Designing a nanobody against a muconolactone isomerase domain

The surface covered by the nanobody centred on a target loop bearing an arginine, flanked by strands and by helices with hydrophobic side chains. It belonged to a muconolactone isomerase domain-containing protein from Actinomycetota. Computation, rather than experiment, supplied every structure and binding outcome described here.

Target sequence: MEFLVLSERDLVNFSLADFEPYIPGETNTIRRLYGEGKVRNIWLRGDTRGVCFILEAQDAAEAQAIIDALPLAQAKMSSFQLIPLNPYGGFAQQQ

Starting nanobody: QVQLQESGGGLVQPGGSLRLSCAASGFTFSDYEMNWVRQAPGEGREWVSSIMLNGKKKYYADSVKGRFTIARDNVKNTLYLLMDSLKSDDTAVYYCARTNRNSAYGSLDFDSWGQGTQVTVSS

Here is the predicted structure of the unmutated complex.
Amino acid sequence: MEFLVLSERDLVNFSLADFEPYIPGETNTIRRLYGEGKVRNIWLRGDTRGVCFILEAQDAAEAQAIIDALPLAQAKMSSFQLIPLNPYGGFAQQQ
Amino acid sequence: QVQLQESGGGLVQPGGSLRLSCAASGFTFSDYEMNWVRQAPGEGREWVSSIMLNGKKKYYADSVKGRFTIARDNVKNTLYLLMDSLKSDDTAVYYCARTNRNSAYGSLDFDSWGQGTQVTVSS
Repeated sequence: MEFLVLSERDLVNFSLADFEPYIPGETNTIRRLYGEGKVRNIWLRGDTRGVCFILEAQDAAEAQAIIDALPLAQAKMSSFQLIPLNPYGGFAQQQ
Repeated sequence: QVQLQESGGGLVQPGGSLRLSCAASGFTFSDYEMNWVRQAPGEGREWVSSIMLNGKKKYYADSVKGRFTIARDNVKNTLYLLMDSLKSDDTAVYYCARTNRNSAYGSLDFDSWGQGTQVTVSS
């Protein structure tokens, strides 16, 4: 099952410098998840300071557990929105 | 070739205002987060403000919040900094800087800089 994840850094309560110690751990975690096939595509957002990625998980509970284990989520320095995705049926209508 | 050219600096009294501009060329301006960074005499560079691609989300250093406004015009390829309520501590060279799109997790990593414009706030 696929999920869209949208993150945003909390730059109201934290400075960019406050994030620096967490970046190696966050990057390594995303690299591991990518190698495991759980993160497929990841981008920096152009509308805010954060990332957008596609997450593969069995269900919403597993998806949330993966998000909650991210260093920036554990530190409560970023917010995350988890959006379940359904297959787009429009292509199946062409016969 | 990427080019960033600042203008609008000058001498101003405490409490005064200035509007800085940065003309951009040689790249698709609307594809990049843009920044103002300043350097006071004998000091390191200090990040001042950032603006996201569509101009809606803006960020400010605590030292300038409520006094400075960043803006961009993606049609004219121009970045702005409106500085109000200027203080002597704002005296610096102000640089326009382009964020590297390939930075991990949005770390402030600048890949292009302008030449800078001097702002001097003195009695």

Residues were numbered sequentially along each chain, without an antibody scheme. Initially, the binder's Glu33 in CDR1 formed a salt bridge with target Arg49, CDR2 lay along the target loop from Gly46 to Arg49, and CDR3 reached toward the helices. Each mutant was made by editing the incumbent, the best binder so far, and was compared with it.

1. What Ser50Trp and Leu108Phe did to predicted binding was weaken it greatly. Binder Ser50 had hydrogen-bonded to target Arg49, and binder Leu108 had rested against target Leu16. The mutant had no reliable pose. Crowding by the larger rings was plausible, but neither edit could be singled out.

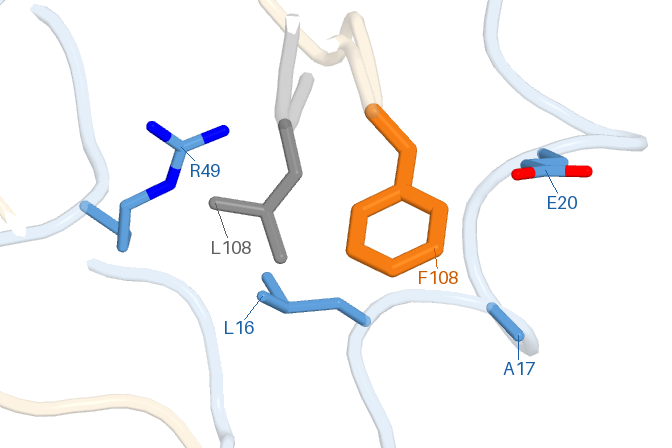
Leu108Phe, with the old side chain gray, the new one orange, and target Leu16, Ala17, Glu20 and Arg49 blue. Only one of the repeated predictions is pictured each time, with dashes for its possible hydrogen bonds; the description keeps to bonds found in a majority of the models.

2. The modelled interface after Asn35Trp and Lys57Gln was far less stable. Binder Asn35 had grazed target Arg49, while binder Lys57 had formed a salt bridge with target Glu8. Neutral glutamine could not supply that charge pairing, although an uncertain pose left the cause open.

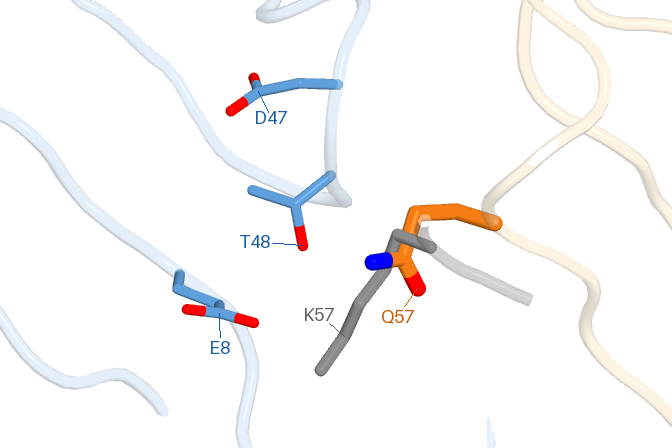
Lys57Gln near target Glu8, Asp47 and Thr48.

3. Predicted consequence of Asn35Asp, Ser103Phe and Gly106Leu: roughly preserved binding. The leucine met target Ile23, the phenylalanine lost serine's faint contact with target Leu44, and the aspartate, like asparagine, only brushed target Arg49. The edits were not kept.

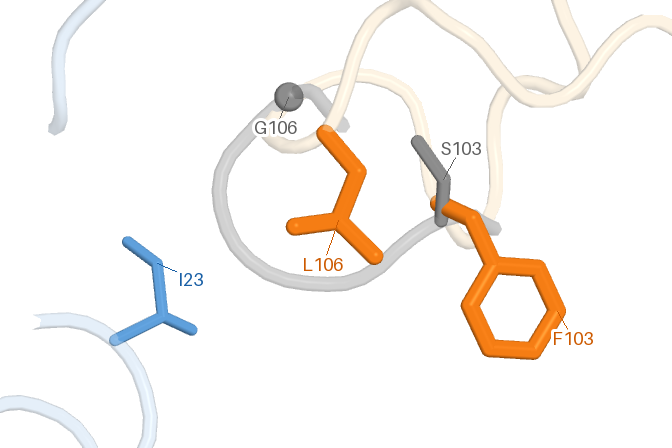
Gly106Leu and Ser103Phe with target Ile23, the old binder overlaid on the new pose.

4. The expected effect of Met52Phe, Lys57Phe and Tyr105Val was weaker binding. The methionine had lined the target loop, the lysine had paired with target Glu8, and the tyrosine had lain against target Glu26, Ile30 and Val51. The mutant could not be placed confidently, so its contacts remained unknown.

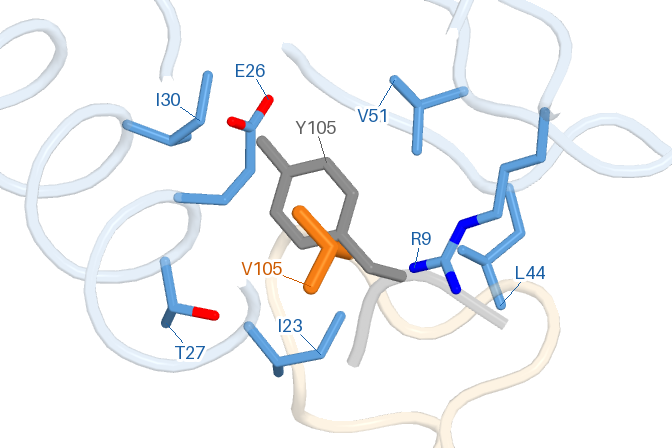
Tyr105Val among target Arg9, Glu26, Ile30 and Val51.

5. My read on Asn35Asp alone was a predicted loss in affinity. Asparagine had scarcely reached target Arg49, and an acid near that positive charge yielded no dependable pose. The contacts did not explain the loss, or why mutant 3 had tolerated the same edit.

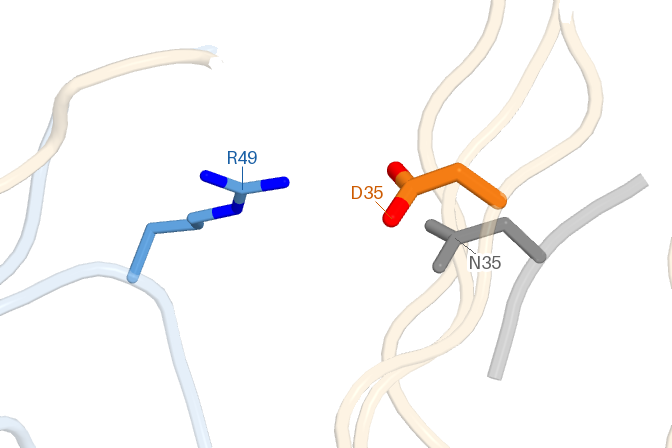
Asn35Asp beside target Arg49.

6. The binder was altered by Ser50Thr and Tyr105Arg, and its predicted grip loosened. Threonine added a methyl beside the hydroxyl that had bonded to target Arg49, while arginine brought charge to a partly hydrophobic patch. Either might have interfered, but no trustworthy pose emerged.

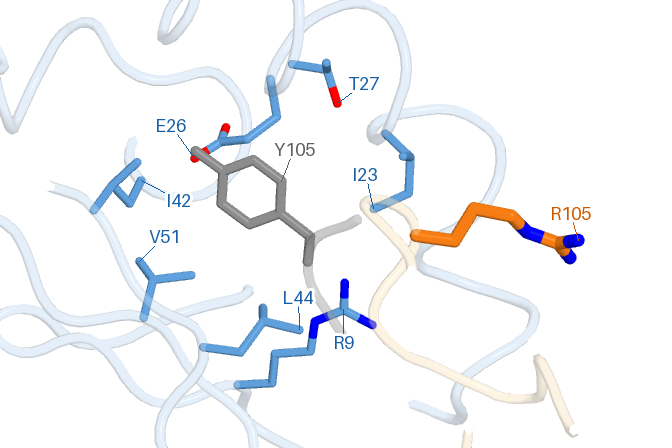
Tyr105Arg overlaid on the earlier pose, near target Arg9, Ile23, Glu26 and Val51.

7. What Tyr59Arg and Ser107Gly did to computed binding was weaken it sharply. The serine had lacked a steady partner, but the tyrosine had touched target Leu11 and Arg49 and hydrogen-bonded to target Thr48 and the Arg49 backbone. The new pose was uncertain; lost ring packing and repulsion between arginines were possible causes.

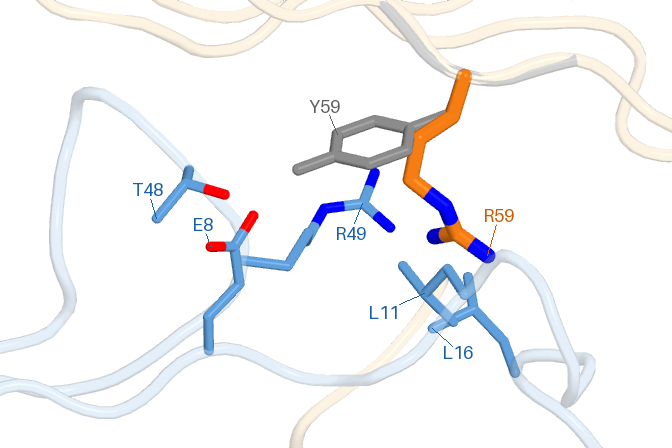
Tyr59Arg overlaid on the earlier pose, near target Leu11, Thr48 and Arg49.

8. The interface after Tyr59Glu and Leu108Tyr was predicted to be much less stable. These edits removed the same well-connected ring and enlarged the side chain facing target Leu16. No convincing pose was found, and the starting design remained the incumbent.

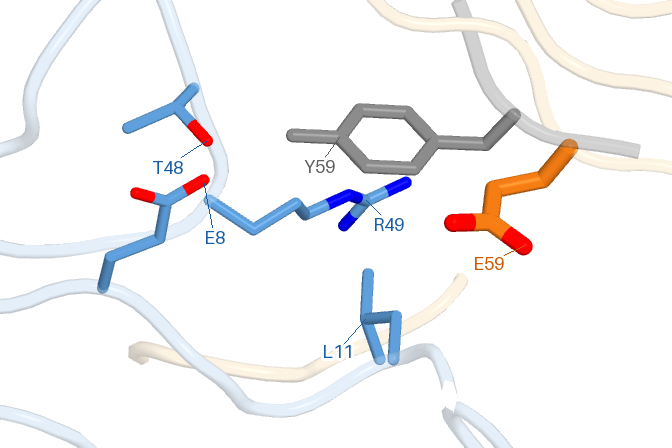
Tyr59Glu with target Glu8, Leu11, Thr48 and Arg49.

9. Computed consequence of Ser103Arg and Ser107Leu: strengthened binding. Binder Arg103 packed against target Leu44, which serine had only skimmed, while binder Leu107 found no steady partner. Arginine's long hydrocarbon stem may have outweighed its proximity to the like charge of target Arg49, though the edits were not separated. Both were carried forward.

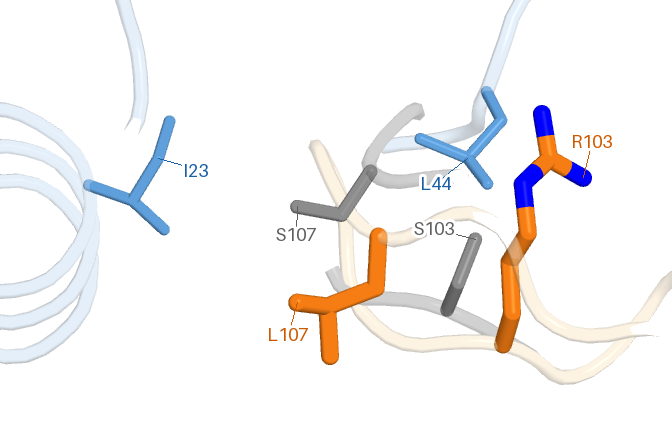
Ser103Arg and Ser107Leu with target Ile23 and Leu44.

10. The predicted effect of Asn100Asp, Ala104Gly and Tyr105Leu was stronger binding. In the incumbent, the tyrosine had lain against target Leu44, Gly50, Val51 and Leu72. Leucine instead met target Ile23, Glu26 and Thr27, with a backbone hydrogen bond to target Arg9. The glycine grazed target Leu44, and the aspartate made no lasting contact. Binder Leu107 now reached target Arg9 and Leu16, suggesting that CDR3 had resettled as a whole. All three edits were kept.

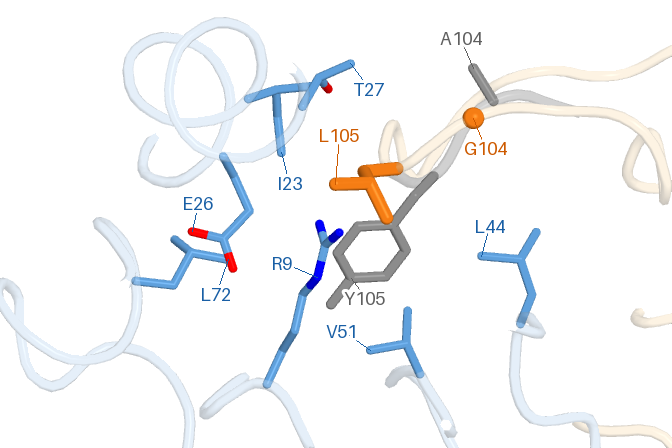
Tyr105Leu and Ala104Gly among target Arg9, Ile23, Glu26, Thr27 and Leu44.

11. My read on Glu33Tyr and Leu105Glu was a large loss in predicted affinity. The tyrosine gained contacts with target Leu44 and Arg45 but gave up the salt bridge to target Arg49, which also lost its hydrogen bonds with binder Ser50 and Tyr59. The new glutamate left target Glu26 and Thr27, perhaps through charge repulsion. New hydrogen bonds elsewhere apparently did not compensate.

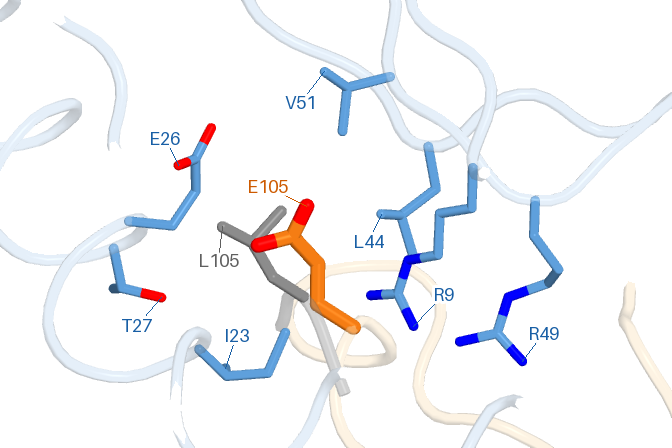
Leu105Glu with target Arg9, Ile23, Glu26, Leu44 and Arg49.

12. The binder was altered by Tyr59Trp alone, and its modelled grip loosened greatly. Tryptophan still lay against target Leu11 and Arg49 but lacked the hydrogen bonds to target Thr48 and the Arg49 backbone. This suggested that an aromatic ring was insufficient without tyrosine's well-placed hydroxyl.

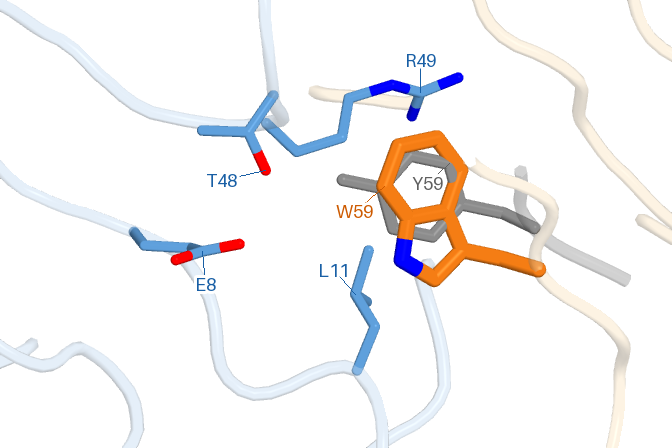
Tyr59Trp beside target Leu11, Thr48 and Arg49.

13. What Arg103Ser, Leu105Tyr and Leu107Ser did to expected binding was weaken it severely. These reversions removed packing by binder position 103 on target Leu44, and by binder position 107 on target Arg9, Leu16 and Arg49. The tyrosine touched a broad patch but lost the backbone hydrogen bond to target Arg9. The replaced residues seemed to matter as a group.

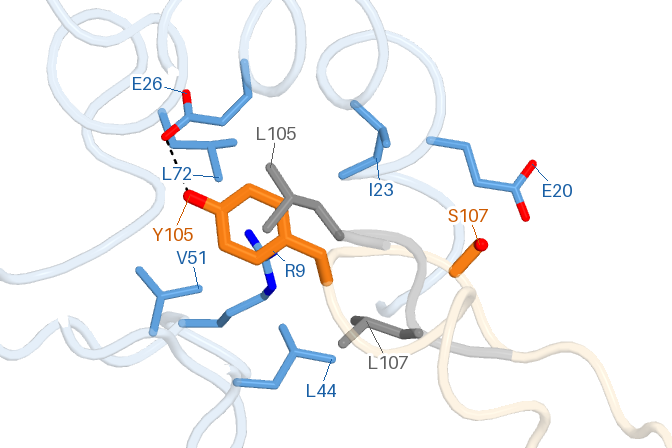
Leu105Tyr and Leu107Ser with target Arg9, Glu20, Glu26, Leu44 and Val51.

14. The computed interface after Leu105Ser was far less stable. Serine retained the backbone hydrogen bond to target Arg9 but lost the packing against target Ile23, Glu26 and Thr27. This single edit pointed to the value of leucine's nonpolar bulk against the helix.

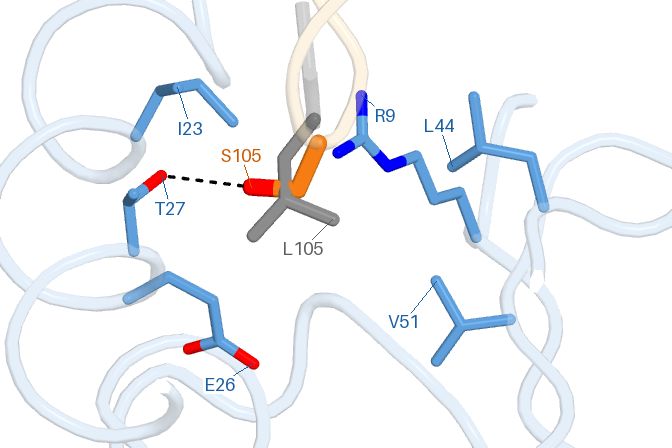
Leu105Ser facing target Arg9, Ile23, Glu26 and Thr27.

15. Predicted consequence of Ser50Asn: weakened binding. Asparagine preserved the hydrogen bond to target Arg49 and even added packing, so its contacts offered no clear explanation. Binder Arg103 now lay close to that target arginine, a possible electrostatic cost.

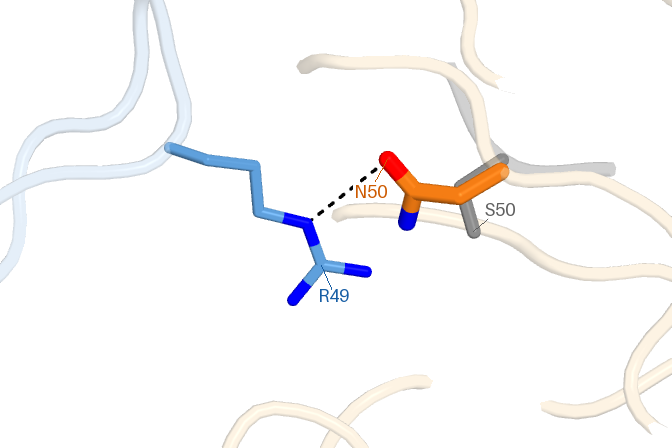
Ser50Asn beside target Arg49.

16. The expected effect of Met52Asp, Leu53His and Arg101Ile was much weaker binding. The methionine had covered target Gly46 through Arg49, the leucine had bonded backbone to backbone with target Gly46, and the arginine had brushed target Leu44. An acid near target Asp47 might have been repelled, but the pose was too uncertain to tell.

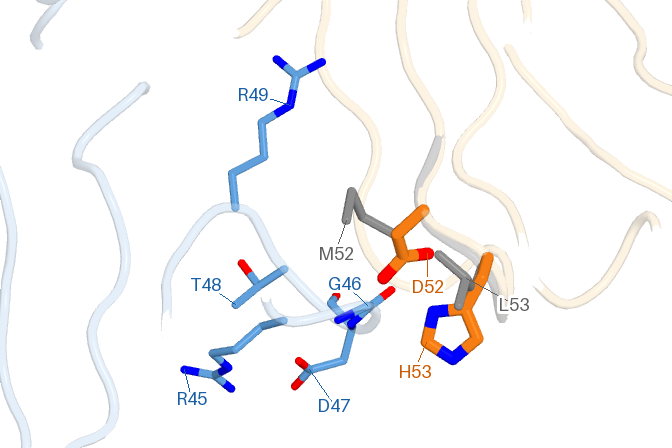
Met52Asp and Leu53His overlaid on the earlier pose, along target Arg45 to Arg49.

17. My read on Glu33Asp, Leu107Val and Leu108Tyr was a loss in modelled affinity. Aspartate, presumably too short, lost the salt bridge to target Arg49, and binder Ser50 lost its hydrogen bond there. Valine left target Arg9 and Arg49 for Phe19, Glu20 and Ile23. Tyrosine's new hydrogen bond to the backbone of target Ala17 apparently could not offset these changes.

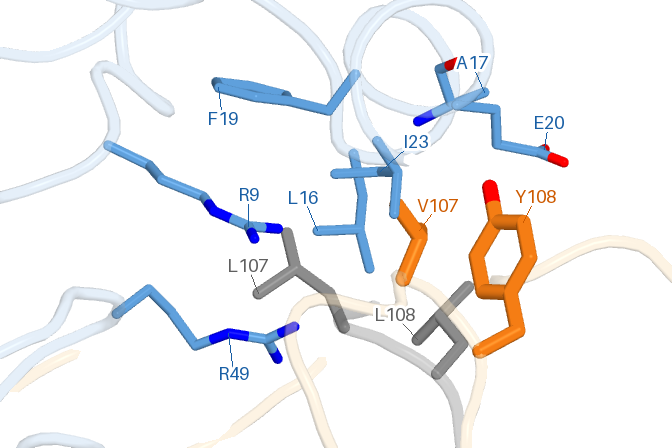
Leu107Val and Leu108Tyr with target Arg9, Leu16, Ala17, Glu20 and Arg49.

18. The binder was altered by Gly106Asn, and its predicted grip tightened. Both residues only skimmed target Ile23, so the contacts did not explain the gain. Replacing flexible glycine may have steadied CDR3. The edit was carried forward.

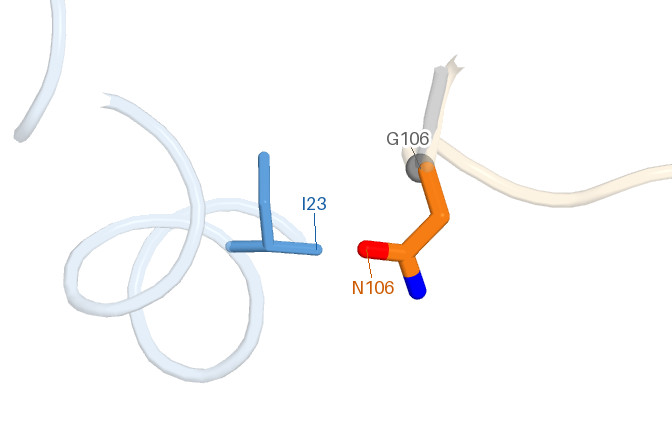
Gly106Asn near target Ile23.

19. What Asn102Arg did to predicted binding was leave it about as it was. Neither side chain made steady contact with the target, consistent with a position outside the interface. The incumbent stayed.

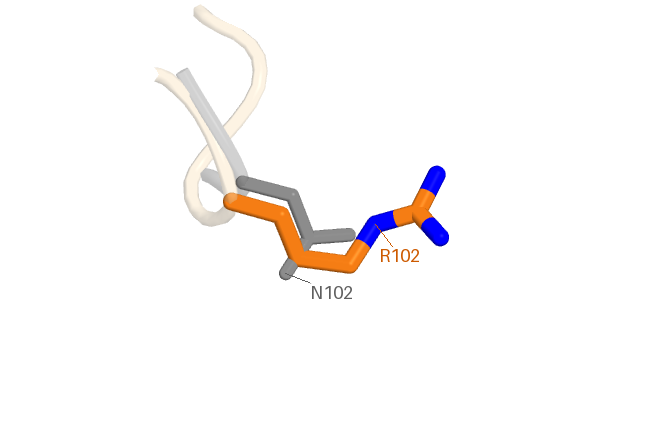
Asn102Arg, with no target residue close enough to draw.

The best design was mutant 18, predicted to bind far better than the start. It carried Asn100Asp, Ser103Arg, Ala104Gly, Tyr105Leu, Gly106Asn and Ser107Leu, all in CDR3.

Final nanobody: QVQLQESGGGLVQPGGSLRLSCAASGFTFSDYEMNWVRQAPGEGREWVSSIMLNGKKKYYADSVKGRFTIARDNVKNTLYLLMDSLKSDDTAVYYCARTDRNRGLNLLDFDSWGQGTQVTVSS

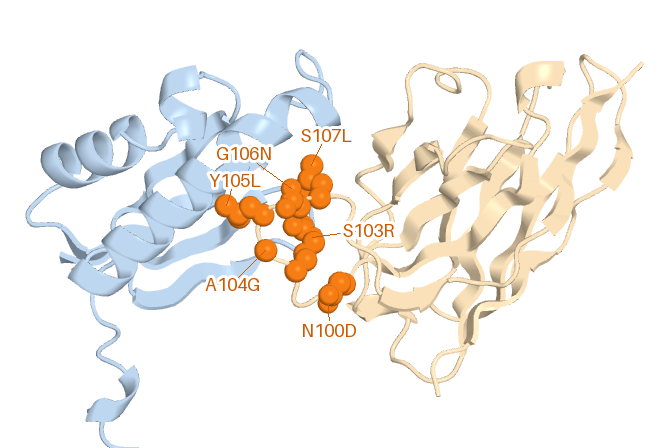
The final complex, with the target pale blue, the binder pale orange, and side chains that differ from the start as orange spheres.

Around target Arg49 and its loop, the predictions favored the binder's original residues: Glu33 for a salt bridge, small Ser50 for a hydrogen bond, and Tyr59 for both packing and hydrogen bonding. Binder Met52 and Leu53 lined the loop and binder Lys57 paired with target Glu8, although these were only edited in combinations.

In CDR3, the predictions favored aliphatic packing: binder Leu105 against target Ile23 and Glu26, binder Leu107 against target Arg9, Leu16 and Arg49, and binder Leu108 against target Leu16. They also favored designs with the binder's long Arg103 on target Leu44, and asparagine over glycine at binder position 106.

The clearest things to avoid in the binder were tryptophan at 59, asparagine at 50 and serine at 105, each of which lowered predicted binding alone. Mutants that traded the salt bridge to target Arg49 for contacts elsewhere were also disfavored.